Engineer: Which surface of the target does this minibinder cover?

Analyst: A helical stretch, along with neighbouring strands and loops that mix hydrophobic and charged side chains.

Engineer: The target is a Roseobacteraceae gamma-butyrobetaine hydroxylase-like N-terminal domain-containing protein: MIDCLSATPDCRALIVEWKDGATSQLPAAMLRREARDAYSTRARIDHGEIKVADGLTITNLVQVGAAGVNVHFSDGHDRAVYPFVYLRELSDQYGNQLTTAAPQQRAG

The 67-residue binder starts as: QKYSKIKLTKKEVEIVLLSALFFPGYSFEYDEGDNVYKLIDEEDGKKYLWVFRLNEDGLYDVYIYEL

The predicted pose of the binder on its target:
Amino acid sequence: MIDCLSATPDCRALIVEWKDGATSQLPAAMLRREARDAYSTRARIDHGEIKVADGLTITNLVQVGAAGVNVHFSDGHDRAVYPFVYLRELSDQYGNQLTTAAPQQRAG
Amino acid sequence: QKYSKIKLTKKEVEIVLLSALFFPGYSFEYDEGDNVYKLIDEEDGKKYLWVFRLNEDGLYDVYIYEL
């Protein structure tokens, strides 16, 4: 499903290279807000939102099995896990700003 | 006994539970008596019990207790 996972040079976004040839750039701040691990879910219940630090960066990427990634953030949160299908959903929602894969922007 | 109740999709439950399979510090079990899944998680010295019950609309009713 995915050819490559990396961070931008400033570590402020995750770069996903998909096997279908698409590329997504997903901001660290967006990934942190959309984290669905247990800690993030409780934070959303308790506070209504996840407070994202200014200038949040990605500090590590750890593969989770065959189909997911654990992303570590500069705020110390290291529990966020994203199945690749979830990254694709986030990319589709957000990716119109980063690629030409959006249907209404494609020449063919 | 104070708790939160939320509804989660199957996909959202799977992501929460994936934490239990990947990281140390979680415990997970099936309660045959109540026909629910249970997850113990811990943050900053506090423990939480999650109870997952599949409801009639195909979503999970999820109860979270601070222990």

Analyst: Every structure here is a model, and every verdict on binding is computed rather than measured.

Engineer: What does E43D do, in the binder's third strand?

Analyst: Predicted binding is about the same, so the start remains the incumbent, our best design so far. The shorter acid still touches target Tyr39 but loses the salt bridge to target Arg42. Binder Glu12 also loses its bridge to target Arg36.

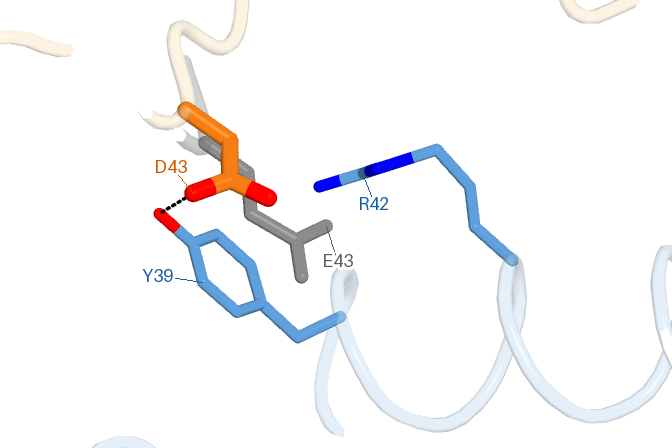
E43D beside target Tyr39 and Arg42, with the old side chain gray, the new one orange and target residues blue. Dashes in these pictures mark polar contacts in a single prediction; some don't hold up in repeat predictions, and the text doesn't count them.

Engineer: And I15F with V16A, in the first helix?

Analyst: That design ranks far lower. Binder Ile15 lay against target Arg36, Pro83 and Tyr86, and binder Val16 against target Ala38. Now the binder cannot be placed reliably, so crowding or lost packing are only guesses.

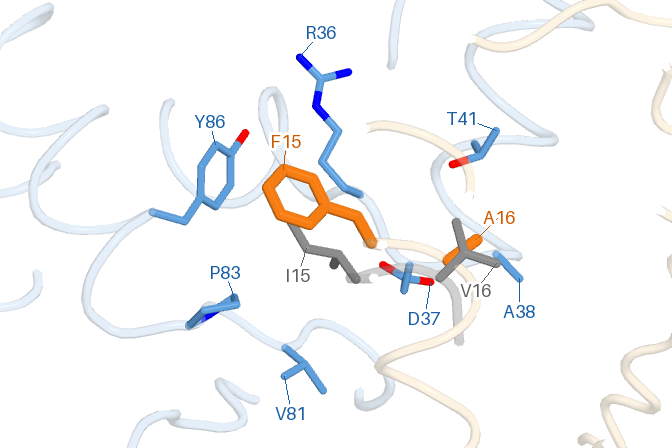
I15F and V16A near target Arg36, Ala38, Pro83 and Tyr86.

Engineer: What about K5Y, in the first strand?

Analyst: It is predicted to improve binding and joins the incumbent. Neither side chain keeps a steady contact with the target, so the interface doesn't explain the gain.

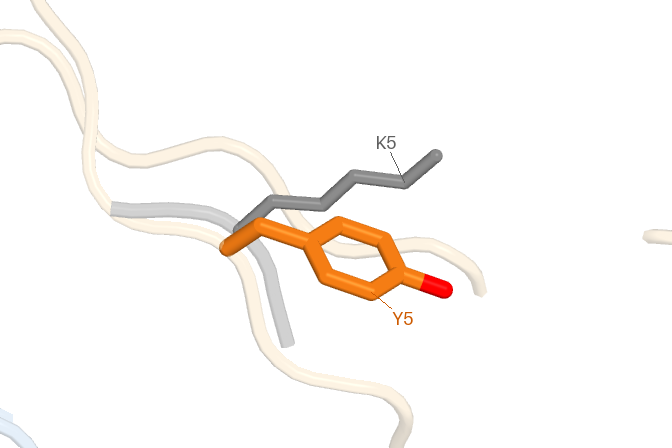
K5Y, with no target residue close enough to draw.

Engineer: How does I6M fare, next door?

Analyst: It ranks lower. Both side chains touch target Ile45, and new contacts elsewhere, including a hydrogen bond from binder Tyr26 to target Arg79, don't compensate. Flexible methionine may support the strand less well than branched isoleucine.

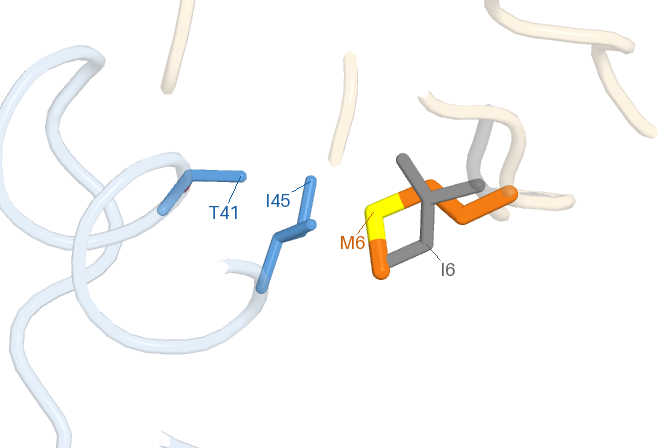
I6M near target Thr41 and Ile45.

Engineer: What does E43D do with Tyr5 in the binder?

Analyst: The ranking hardly moves, and the incumbent stays. Here the glutamate touches only target Tyr39, while aspartate adds a bridge to target Arg42. That bridge comes and goes with little apparent effect.

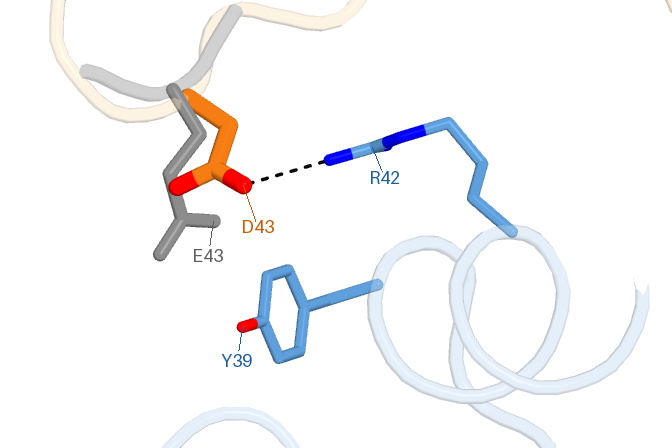
E43D beside target Tyr39 and Arg42.

Engineer: And D41E together with E43D?

Analyst: Predicted binding is stronger, and both mutations are kept. Binder Glu41 retains the bridge to target Arg42, and its longer chain now rests against that arginine and target Tyr39. Binder Asp43 bridges to the same arginine and hydrogen-bonds to the tyrosine. Since E43D alone was neutral, D41E probably matters, alone or in partnership.

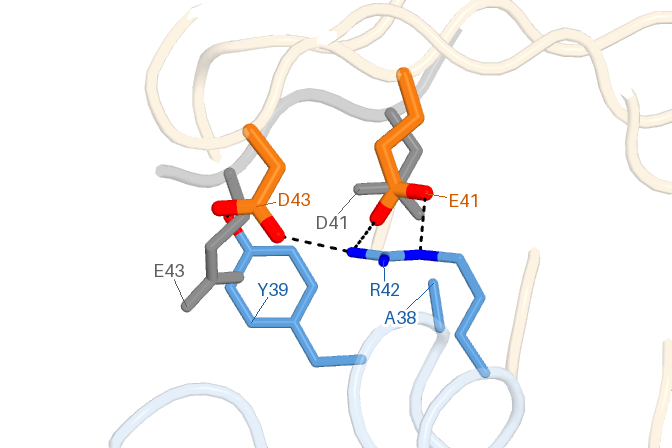
D41E and E43D near target Ala38, Tyr39 and Arg42.

Engineer: What comes of I6F with D43T?

Analyst: The pair is predicted to impair binding. Binder Phe6 reaches target Thr41 as well as Ile45. Uncharged binder Thr43 still touches target Tyr39 but gives up the hydrogen bond and salt bridge, and binder Glu41 leaves that tyrosine. Either mutation could be responsible.

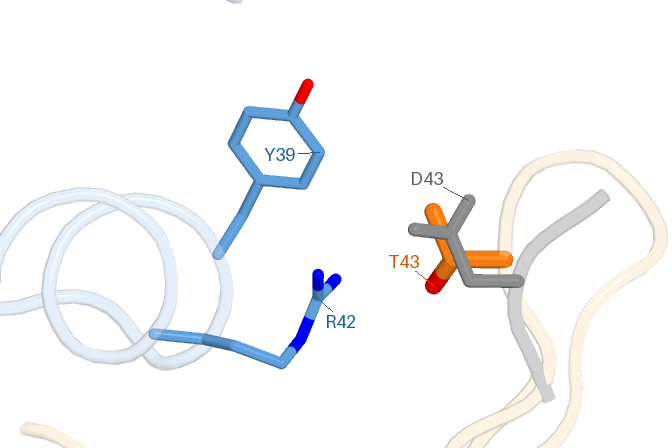
D43T beside target Tyr39 and Arg42.

Engineer: How about I15V and S19N, in the helix?

Analyst: Predicted binding is far weaker. Binder Val15 keeps isoleucine's three partners, and binder Asn19 touches target Asp37 as serine did. Elsewhere, binder Leu18 loses target Val64 and binder Glu41 loses target Tyr39. The helix may sit differently, but the contacts don't single out a cause.

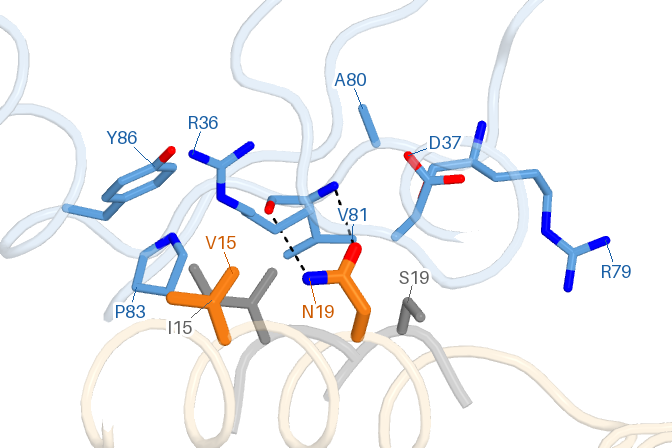
I15V and S19N near target Arg36, Asp37, Pro83 and Tyr86.

Engineer: And L18E with F23Y, in the helix and following loop?

Analyst: This ranks lower. Binder Glu18 puts a charge where leucine met target Val64 and Val81, probably a poor match for those hydrophobic residues. Binder Tyr23 hydrogen-bonds to the backbone of target Asp78 and stays on Arg79, but drops phenylalanine's contacts with target Asn70 and Val81. Their effects can't be separated.

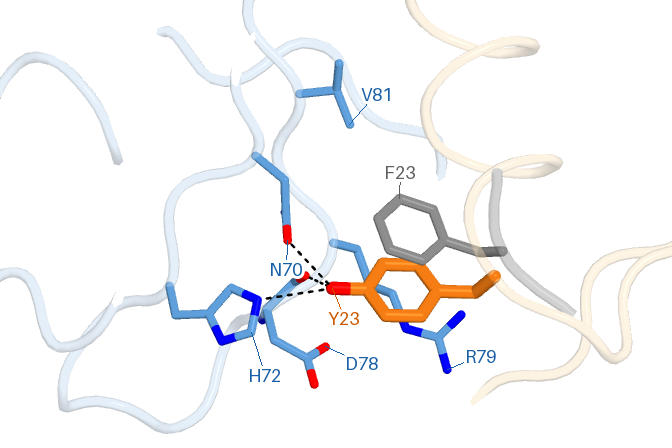
F23Y near target Asn70, Asp78, Arg79 and Val81.

Engineer: What does I6V do?

Analyst: It leaves predicted binding essentially unchanged, so the incumbent keeps isoleucine. Valine still reaches target Ile45. Given methionine's result, a branched shape may matter more here than length.

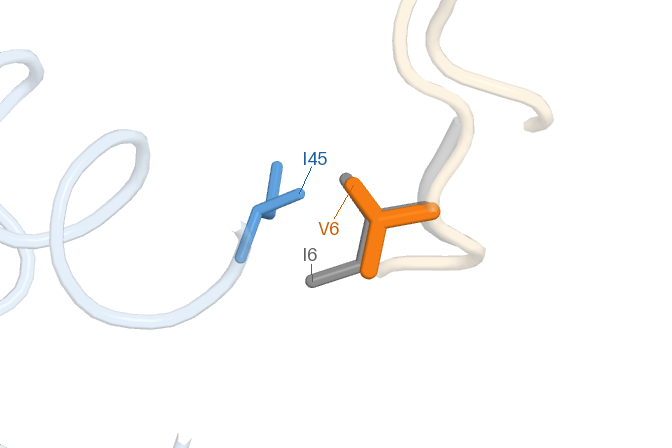
I6V beside target Ile45.

Engineer: And I64L, in the binder's fifth strand?

Analyst: It ranks higher and becomes the incumbent. Isoleucine touched only target Arg42, while leucine, branching farther from the backbone, also reaches target Ile45. Binder Trp50 gains that contact too, and binder Val16 meets target Thr41, though binder Leu18 loses target Val64. Fuller hydrophobic cover of the target's helix plausibly explains the gain.

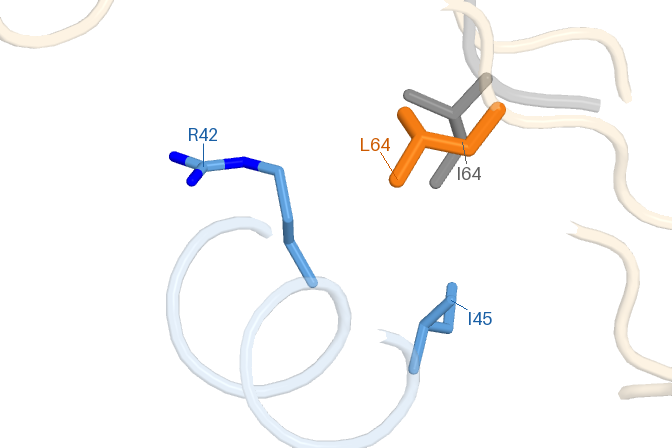
I64L beside target Arg42 and Ile45.

Engineer: What happens with L18F?

Analyst: Predicted binding is weaker. Leucine only grazed target Val81 and Pro83, whereas the ring presses on both, plus target Val64, Ala67 and Gly68. But binder Ser19 loses its hydrogen bond to the backbone of target Ala38, binder Phe23 loses target Asn70, and binder Trp50 loses target Ile45. The extra bulk may shift the binder off more useful contacts.

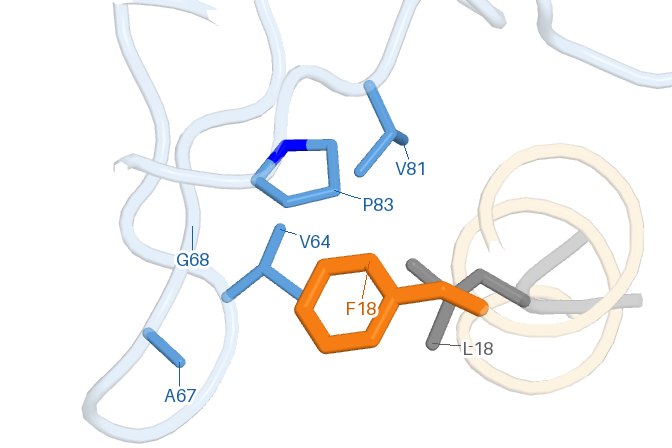
L18F among target Val64, Ala67, Gly68, Val81 and Pro83.

Engineer: And Y3R, in the binder's opening loop?

Analyst: It ranks about level and isn't kept. Neither residue steadily touches the target, so the added charge has no evident partner.

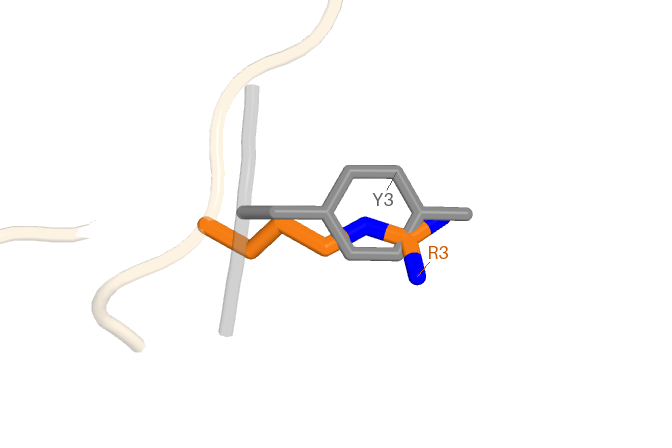
Y3R, with no target residue close enough to draw.

Engineer: How do I15V and F23W fare together?

Analyst: They rank far lower. The smaller binder Val15 keeps target Arg36 and Pro83 but loses Tyr86. Binder Trp23 lies against target Asp78 and Arg79, leaving Asn70 and Val81. Both designs with valine at 15 fall sharply, which is suggestive, but each carries another mutation.

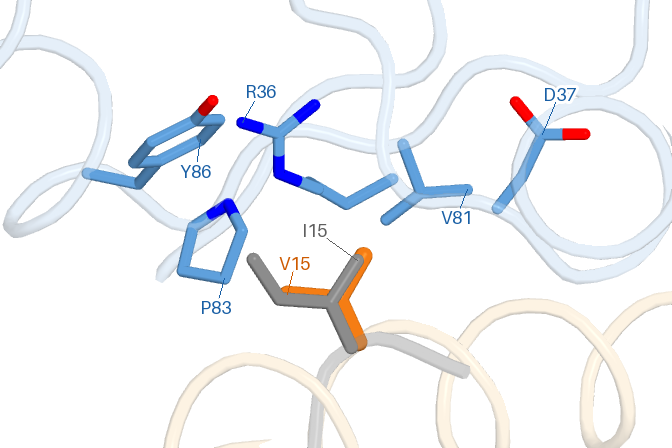
I15V near target Arg36, Pro83 and Tyr86.

Engineer: What about Y26Q and E41A, in the second and third strands?

Analyst: Together they are predicted to impair binding severely. Binder Tyr26 covered target Ala38, whereas glutamine merely brushes target Tyr39. Binder Ala41 has no steady contact, forfeiting both that tyrosine and the bridge to target Arg42. Either loss could matter.

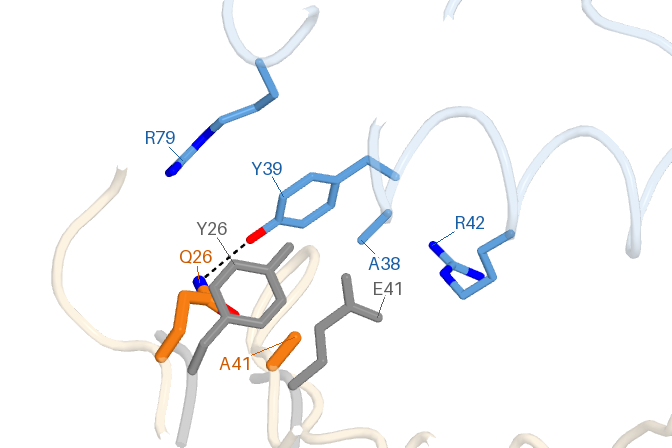
Y26Q and E41A near target Ala38, Tyr39 and Arg42.

Engineer: And E41D by itself?

Analyst: Predicted binding is much weaker. Aspartate keeps the bridge to target Arg42 but no longer touches target Tyr39. Binder Tyr26 also loses target Ala38, while binder Glu42 gains a backbone hydrogen bond to target Tyr39. With charge unchanged, glutamate's extra reach seems to count.

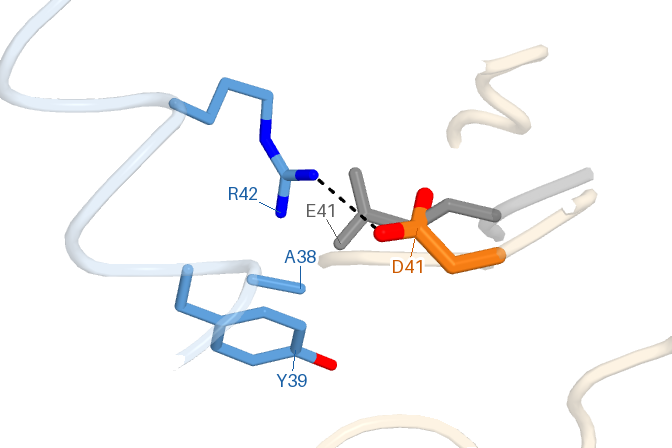
E41D near target Ala38, Tyr39 and Arg42.

Engineer: What does I15L do?

Analyst: It is predicted to improve binding and is carried forward. Leucine meets the same target Arg36, Pro83 and Tyr86. Binder Phe22 gains target Val81, while binder Glu12 loses its bridge to target Arg36. Leucine suits helices better than isoleucine does and may seat this one more comfortably.

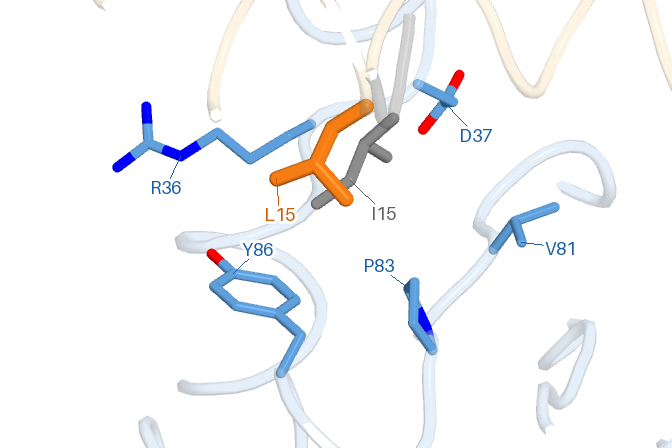
I15L near target Arg36, Pro83 and Tyr86.

Engineer: And E41F?

Analyst: It ranks far lower. The ring touches target Ala38 and Tyr39 but cannot form glutamate's bridge to target Arg42. Binder Ser19 loses its hydrogen bond, and binder Phe22 and Trp50 lose target Gly65 and Ile45, respectively. Alongside the aspartate result, this suggests the position needs both charge and reach.

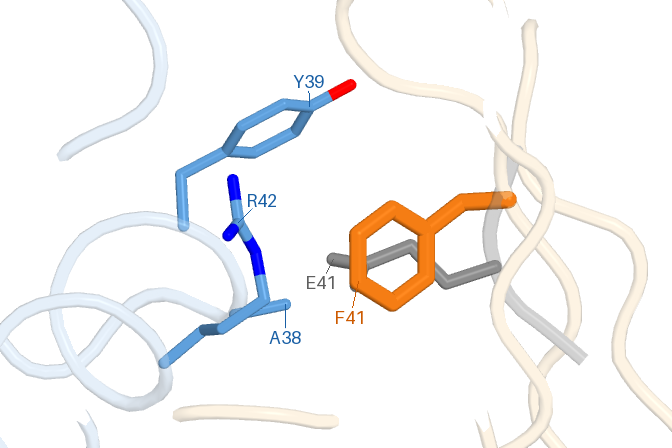
E41F near target Ala38, Tyr39 and Arg42.

Engineer: Which design is best overall?

Analyst: The one carrying K5Y, I15L, D41E, E43D and I64L, which ranks far higher than the start and has a confidently modelled interface: QKYSYIKLTKKEVELVLLSALFFPGYSFEYDEGDNVYKLIEEDDGKKYLWVFRLNEDGLYDVYLYEL

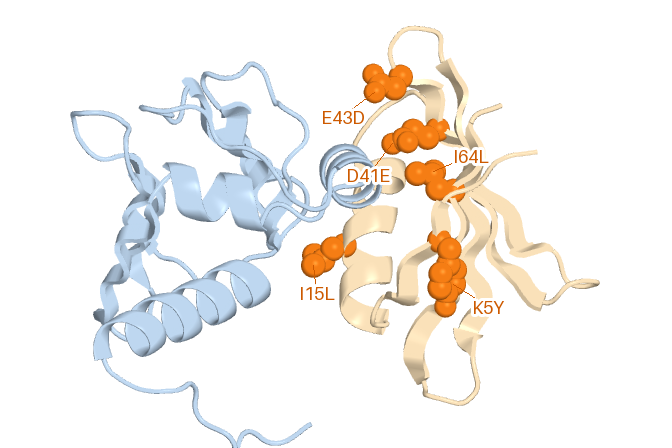
The final complex, with the target pale blue, the binder pale orange and the changed side chains as orange spheres.

Engineer: So what does this target want from a binder?

Analyst: The predictions favor acids facing target Tyr39 and Arg42: glutamate at binder position 41, accompanied by aspartate at 43. They also favor hydrophobic cover along that target helix, with binder Leu64, Trp50 and a branched residue at 6 against target Ile45, and binder Val16 and Tyr26 against target Ala38.

In the binder's helix, they favor leucine at 15 against target Arg36, Pro83 and Tyr86. Binder Ser19 hydrogen-bonds to the target's backbone, and binder Phe22 and Phe23 cover target Val81, though none of those three is changed in isolation. Tyrosine at binder position 5 is favored without an evident reason.

The predictions argue against shortening or neutralizing binder Glu41, and against methionine at 6 or phenylalanine at 18. Paired mutations also counsel caution with valine or phenylalanine at 15, a charge at 18 and larger rings at 23.